Refining a minibinder against Peptidase M15

The starting design is a 63-residue minibinder that lays its fourth strand alongside a strand of its target, Peptidase M15 from Fretibacterium. All structures and outcomes described here are computed predictions, plausible but untested by experiment.

Target sequence: MGDLTEHFSRHELACRCGCGLFNARGRLLATLEAIRKAVGKSVHIESGCRCAEKNADIGGKPDSGHLTGEAADIWVEGLSNRDLGVVIKDLHRRKLLPYLRYCYLIRGRTTTRVHVGVDEKPRRGVFGF

Starting binder: MEKKRFRVEVNGREYDINIERESEDYLTAYFEEENGDEIEFMFDGVSDDEALRRMKLFIREPR

Structure prediction before any mutation:
């Protein structure tokens, strides 16, 4: 049981720089919880909220959803990121992720993860599908 | 498996967009961002031309 939602705690989503920024939107949290329930195991947040300094430091875009609490980069131990992407795609097709807007794989130098991003309004189309 | 690479210009910068088709229904498209990260889309039921168009749109207005 998390201190924020059933499966997530505030510290998992707060800016990794240590500044304490936490602006995660409820629709992002709902999206993460739906994914968690579907995979049946821990969803790790590699990166959630980012302050402007952290975002610039890692080469993030100036209009990144991480700045507005609308994005998270995630992975699941024992599940390839491609398979995680397939799970998310299935949930979206079943209309269980109404706010999902972005879903794509990121292969960085040291880590790979799935980026999930949400929008203010329900969407039918998802960038990345 | 069919593999194609397209050199495109978006916002004054050149990118290589790679498209790899596994079947009529499944293709992946990927490119390398300026920070070195590889961004990959997993398209479902999309033509090569439409995938290229969507990748160019994303590069122009990423999120």
């Amino acid at each position: 049981m998390g201190d924020l939602t059933e499966h997530f705690s505030r510290h998992e989503l707060a800016c990794r720089c240590g500044c304490g920024l936490f602006n995660a939107r409820g629709r992002l949290l709902a999206t993460l919880e739906a994914i968690r329930k579907a995979v049946g195991k821990s969803v790790h947040i590699e990166s959630g909220c980012r302050c402007a300094e952290k975002n610039a430091d890692i080469g993030g875009k100036p209009d990144s959803g991480h700045l507005t609490g609308e994005a998270a980069d995630i992975w699941v131990e024992g599940l390839s990121n491609r398979d995680l992407g397939v799970v998310i795609k299935d949930l979206h097709r079943r209309k269980l992720l109404p706010y999902l807007r972005y879903c794509y794989l990121i292969r960085g130098r040291t880590t790979t993860r799935v980026h999930v991003g949400v929008d203010e309004k329900p969407r039918r189309g998802v960038f990345g599908f | 498996m069919e593999k194609k690479r397209f050199r495109v210009e978006v916002n004054g910068r050149e990118y290589d967009i790679n498209i790899e088709r596994e079947s009529e229904d499944y293709l992946t498209a990927y490119f390398e961002e300026e920070n070195g990260d590889e961004i990959e889309f997993m398209f479902d039921g999309v033509s090569d031309d439409e995938a290229l168009r969507r990748m160019k749109l994303f590069i122009r207005e990423p999120r």

Backbone hydrogen bonds join binder Glu38, Glu40 and Met42 to target Arg107, Leu105 and Gly128. Binder Ile39, Phe41 and Phe43 cover target residues including Tyr104, Phe127 and Phe129, while the binder's tail reaches target Lys61 and Tyr102. Each round makes replacements in the baseline, the best binder so far.

Round 1 tries T28F and K56I, and the predicted effect on binding is negative. Binder Phe28 rests against target Arg82, which threonine only grazed, while position 56 makes no lasting contact either way. Binder Met42 loses its hydrogen bonds to target Lys89 and Gly128, which may outweigh the added packing.

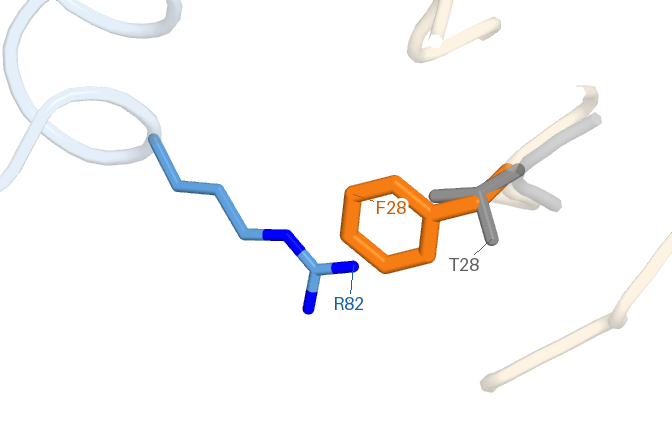
T28F beside target Arg82, with the old side chain gray, the new one orange and the target blue. The close-ups each come from a single predicted structure, whose polar contacts are dashed; the text counts only contacts that most of the models share.

Bearing T28F and D37N in round 2, the binder is expected to bind about as strongly as the baseline, which stays. Binder Phe28 again meets target Arg82. Neutral Asn37 keeps the binder's packing on target Ile106 but gives up aspartate's salt bridge to target Arg113, suggesting that this bridge is dispensable.

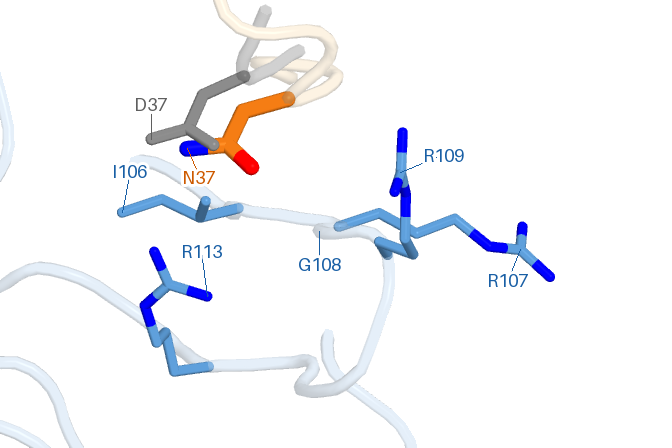
D37N with target Ile106, Arg107 and Arg113.

In round 3, the modelled affinity with T28F and R63H trails the baseline's. Binder His63 keeps arginine's contact with target Tyr102 and adds a hydrogen bond to target Lys61. Binder Glu40 loses its salt bridge to target Arg107, but that also happens in round 2, so the contacts leave the decline unexplained.

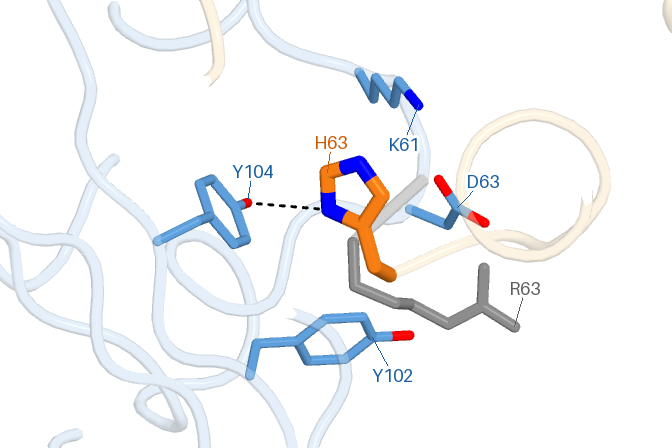
R63H with target Lys61, Asp63, Tyr102 and Tyr104.

Round 4 pairs F41L with R63L, and the computed effect is strongly negative. Binder Leu41 still touches target Tyr104 and Gly128 but misses Phe127, which the larger ring reached. Binder Leu63 stays on target Tyr102 and adds target Asp63. Either the lost ring or the lost positive charge could be responsible.

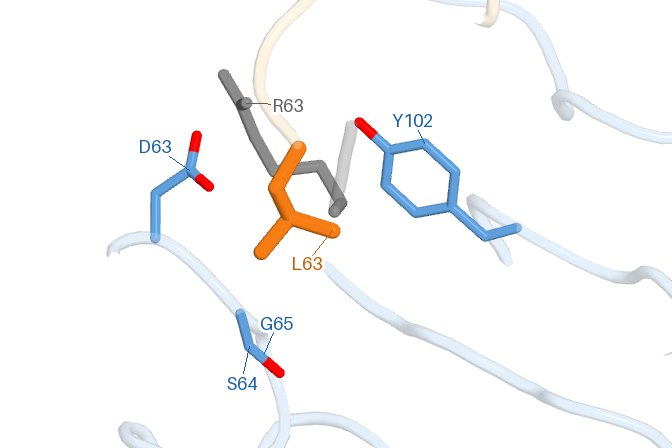
R63L with target Asp63, Ser64, Gly65 and Tyr102.

With E38Q and E40V in round 5, the binder is predicted to bind more strongly. Both positions keep their backbone pairing. Binder Gln38 exchanges a salt bridge with target Arg107 for a hydrogen bond. Binder Val40 gives up bridges to target Arg82 and Arg107, and packs against Arg107 as well as Leu105. Valine favors strands and can rest on an arginine's hydrocarbon stem, which may suit this site, though neither replacement is tested alone. Both enter the baseline.

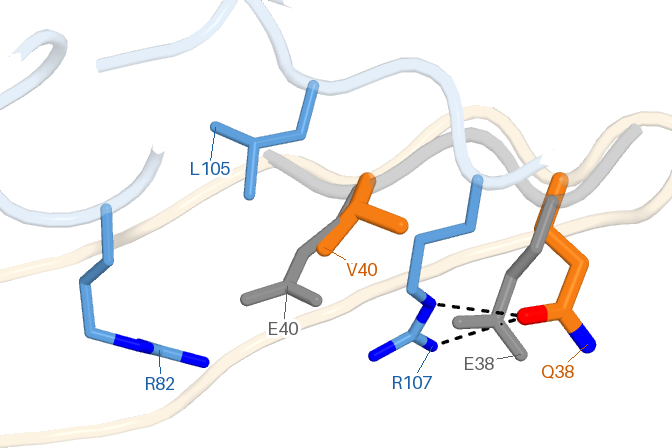
E38Q and E40V with target Arg82, Leu105 and Arg107.

In round 6, Y26W and L57I give a predicted affinity roughly equal to the baseline's, and neither is kept. Binder Trp26 settles against target Arg82 and binder Ile57 against target Phe127, where their predecessors made only glancing contact. Closer packing at these spots apparently adds little.

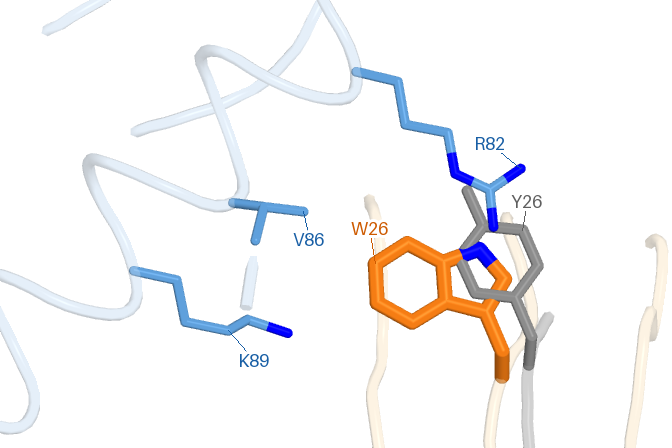
Y26W with target Arg82, Val86 and Lys89.

Round 7 introduces I39M and R63H, with a strongly negative effect on modelled binding. Binder Met39 touches target Ile106 as well as Tyr104. Binder His63 lies against target Lys61 and Tyr102, without Arg63's backbone hydrogen bonds to target Asp63, Ser64 and Gly65. Binder Met42 also loses its bond to target Gly128, so both tail and strand may be less well anchored.

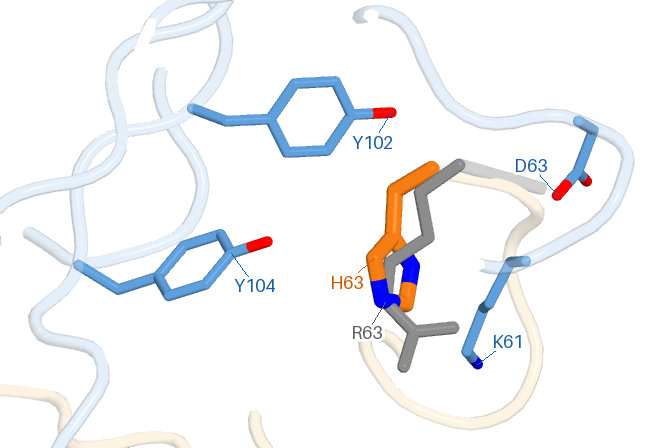
R63H near target Lys61, Asp63 and Tyr102.

Carrying V40E and R63H in round 8, the binder is expected to bind less strongly. Binder Glu40 recovers its salt bridges to target Arg82 and Arg107, but binder Gln38 loses its side-chain bond to Arg107, and histidine again leaves the tail without those backbone bonds. Restoring the charge pairs does not appear to cover these losses.

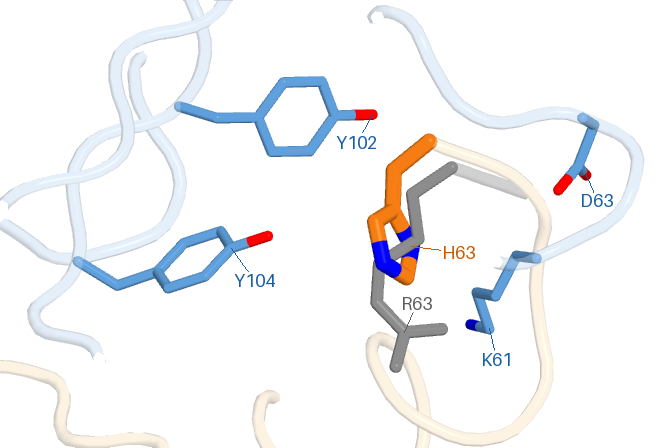
R63H alongside target Lys61, Tyr102 and Tyr104.

In round 9, the computed affinity with E33D and F41L falls below the baseline's. Binder Asp33, shorter than glutamate, no longer forms a salt bridge to target Lys61, and binder Leu41 again misses target Phe127. Both side chains lose reach, and either may contribute.

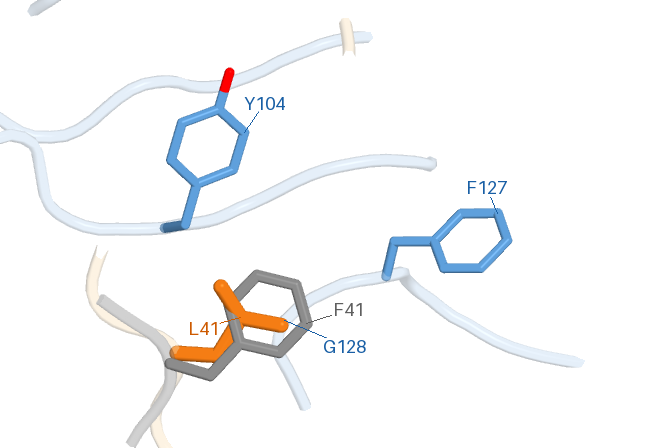
F41L with target Tyr104, Phe127 and Gly128.

Round 10 tests D37H and L57A, whose predicted effect is negative. Binder His37 keeps target Ile106 and trades the Arg113 bridge for contact with Gly108. Binder Ala57 loses leucine's light touch on target Phe127. Binder Phe43 and Arg54 both let go of target Phe129, suggesting a looser hold on that end of the site.

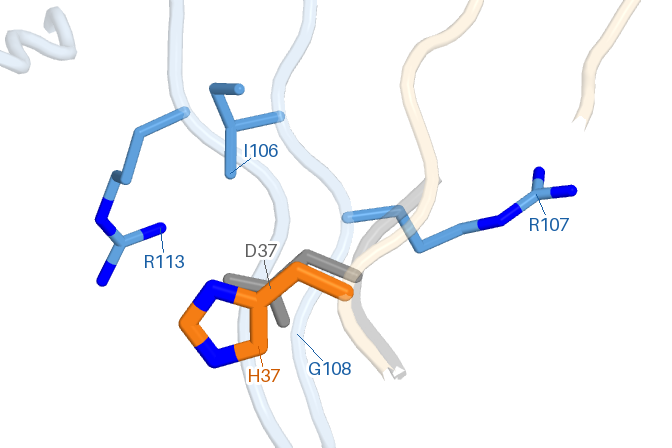
D37H with target Ile106, Gly108 and Arg113.

With F41L and L57E in round 11, the binder is modelled to bind with about unchanged strength, so the baseline stands. Binder Leu41 once more loses target Phe127, but binder Glu57 now lies against that ring, and binder Glu61 meets target Tyr102. These contacts may provide compensation that the earlier F41L variants lack.

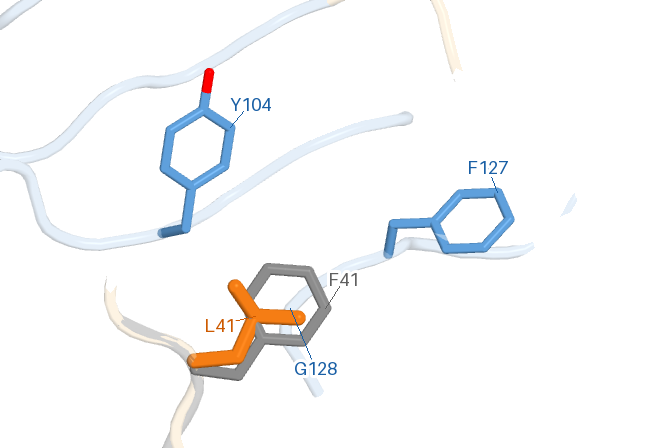
F41L beside target Tyr104, Phe127 and Gly128.

In round 12, Q38W and M42L confer a lower predicted affinity than the baseline's. Binder Trp38 retains backbone pairing with target Arg107 but loses glutamine's side-chain hydrogen bond and packing. Binder Leu42 keeps methionine's contacts with target Arg82 and Leu105 while trading Gly85 for Phe129. The reduced contact with Arg107 is one plausible cause.

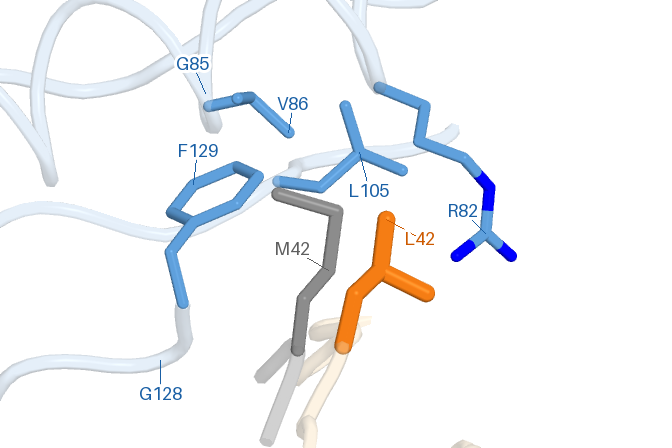
M42L with target Arg82, Gly85, Leu105 and Phe129.

Round 13 brings I39E and V40W, and the computed effect is strongly negative. The variant cannot be placed reliably on the target, so its contacts are unknown. Plausibly, a charge is unwelcome where binder Ile39 covered target Tyr104, or tryptophan is too bulky where binder Val40 met target Leu105 and Arg107.

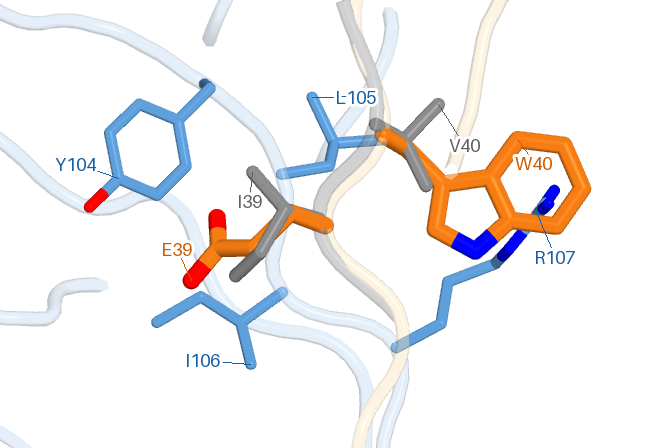
I39E and V40W laid onto the baseline's pose, with target Tyr104, Leu105, Ile106 and Arg107.

Bearing D37N and P62R in round 14, the binder is predicted to bind more strongly. Binder Asn37 again keeps target Ile106 without bridging to Arg113. Binder Pro62 only brushed target Asp63 and Tyr102, whereas Arg62 lies against target Lys61 despite their like charges. Next door, binder Arg63 gains a salt bridge to target Glu70 and a backbone hydrogen bond to target Tyr102. Removing the rigid proline may let the tail settle better, though the gain belongs to the pair. Both replacements join the baseline.

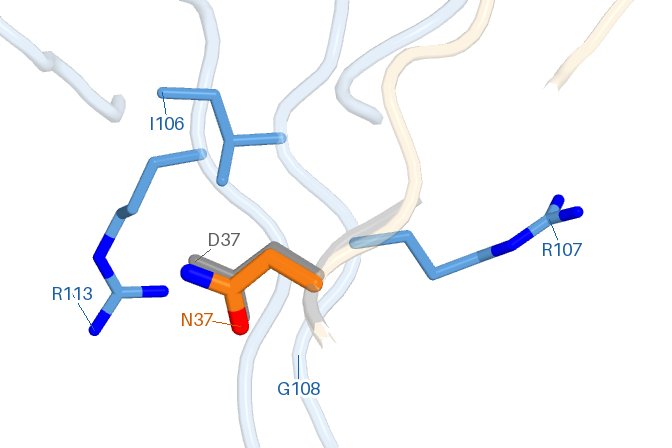
D37N with target Ile106, Arg107, Gly108 and Arg113.

In round 15, the expected affinity with N37T and Q38M trails the baseline's. Binder Thr37 touches target Ile106 as asparagine did. Binder Met38 preserves packing and backbone pairing with target Arg107 but lacks glutamine's hydrogen-bonding amide, a possible cost. Binder Glu22 also loses its salt bridge to target Arg82.

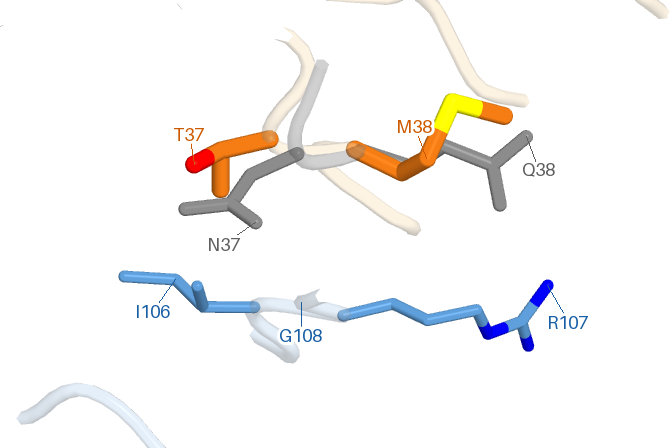
N37T and Q38M with target Ile106, Arg107 and Gly108.

Round 16 combines Y30W and Q38L, with a strongly negative predicted effect. Binder Trp30 loses tyrosine's faint contact with target Arg107, and binder Leu38 offers that arginine no side-chain hydrogen bond. Binder Glu22, Met42 and Phe43 also part from target Arg82, Leu105 and Phe129, respectively, suggesting a wider disturbance.

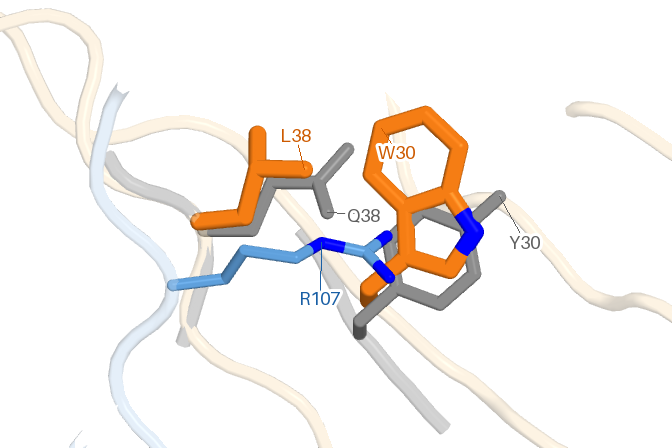
Y30W and Q38L with target Arg107.

The best design comes from round 14 and carries D37N, E38Q, E40V and P62R. It is predicted to bind far better than the starting design, with a confidently modelled interface.

Final binder: MEKKRFRVEVNGREYDINIERESEDYLTAYFEEENGNQIVFMFDGVSDDEALRRMKLFIRERR

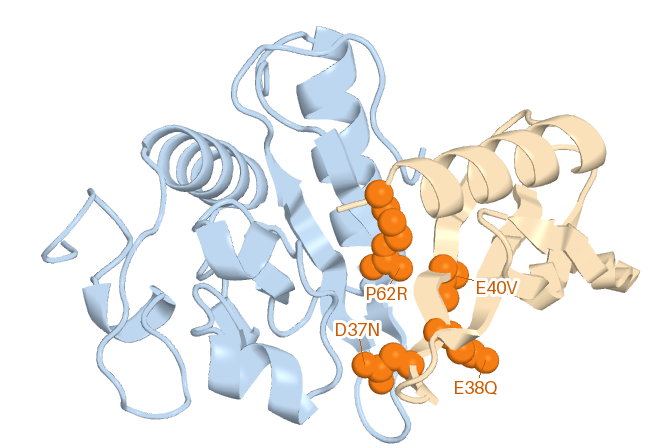
The final complex, with the target pale blue, the binder pale orange and the side chains that differ from the start as orange spheres.

The predictions favor a binder whose residues 38 and 40 pair through their backbones with target Arg107 and Leu105. Along that binder strand, they favor asparagine at 37, a hydrogen-bonding glutamine at 38, and compact hydrophobic side chains at 39 and 40. Binder Phe41, Phe43 and Phe58 cover the target's aromatic patch, and binder Met42 rests on target Arg82 and Leu105. In the tail, arginines at 62 and 63 fare best, with the latter reaching target Glu70.

Because replacements come in pairs, the cautions are tentative. The predictions disfavor hydrophobic residues at binder position 38, a charge at 39 combined with bulk at 40, histidine or leucine at 63, and a smaller residue at 41 without added cover for target Phe127. They reward a well-seated strand and tail more consistently than salt bridges from that strand to the target's arginines.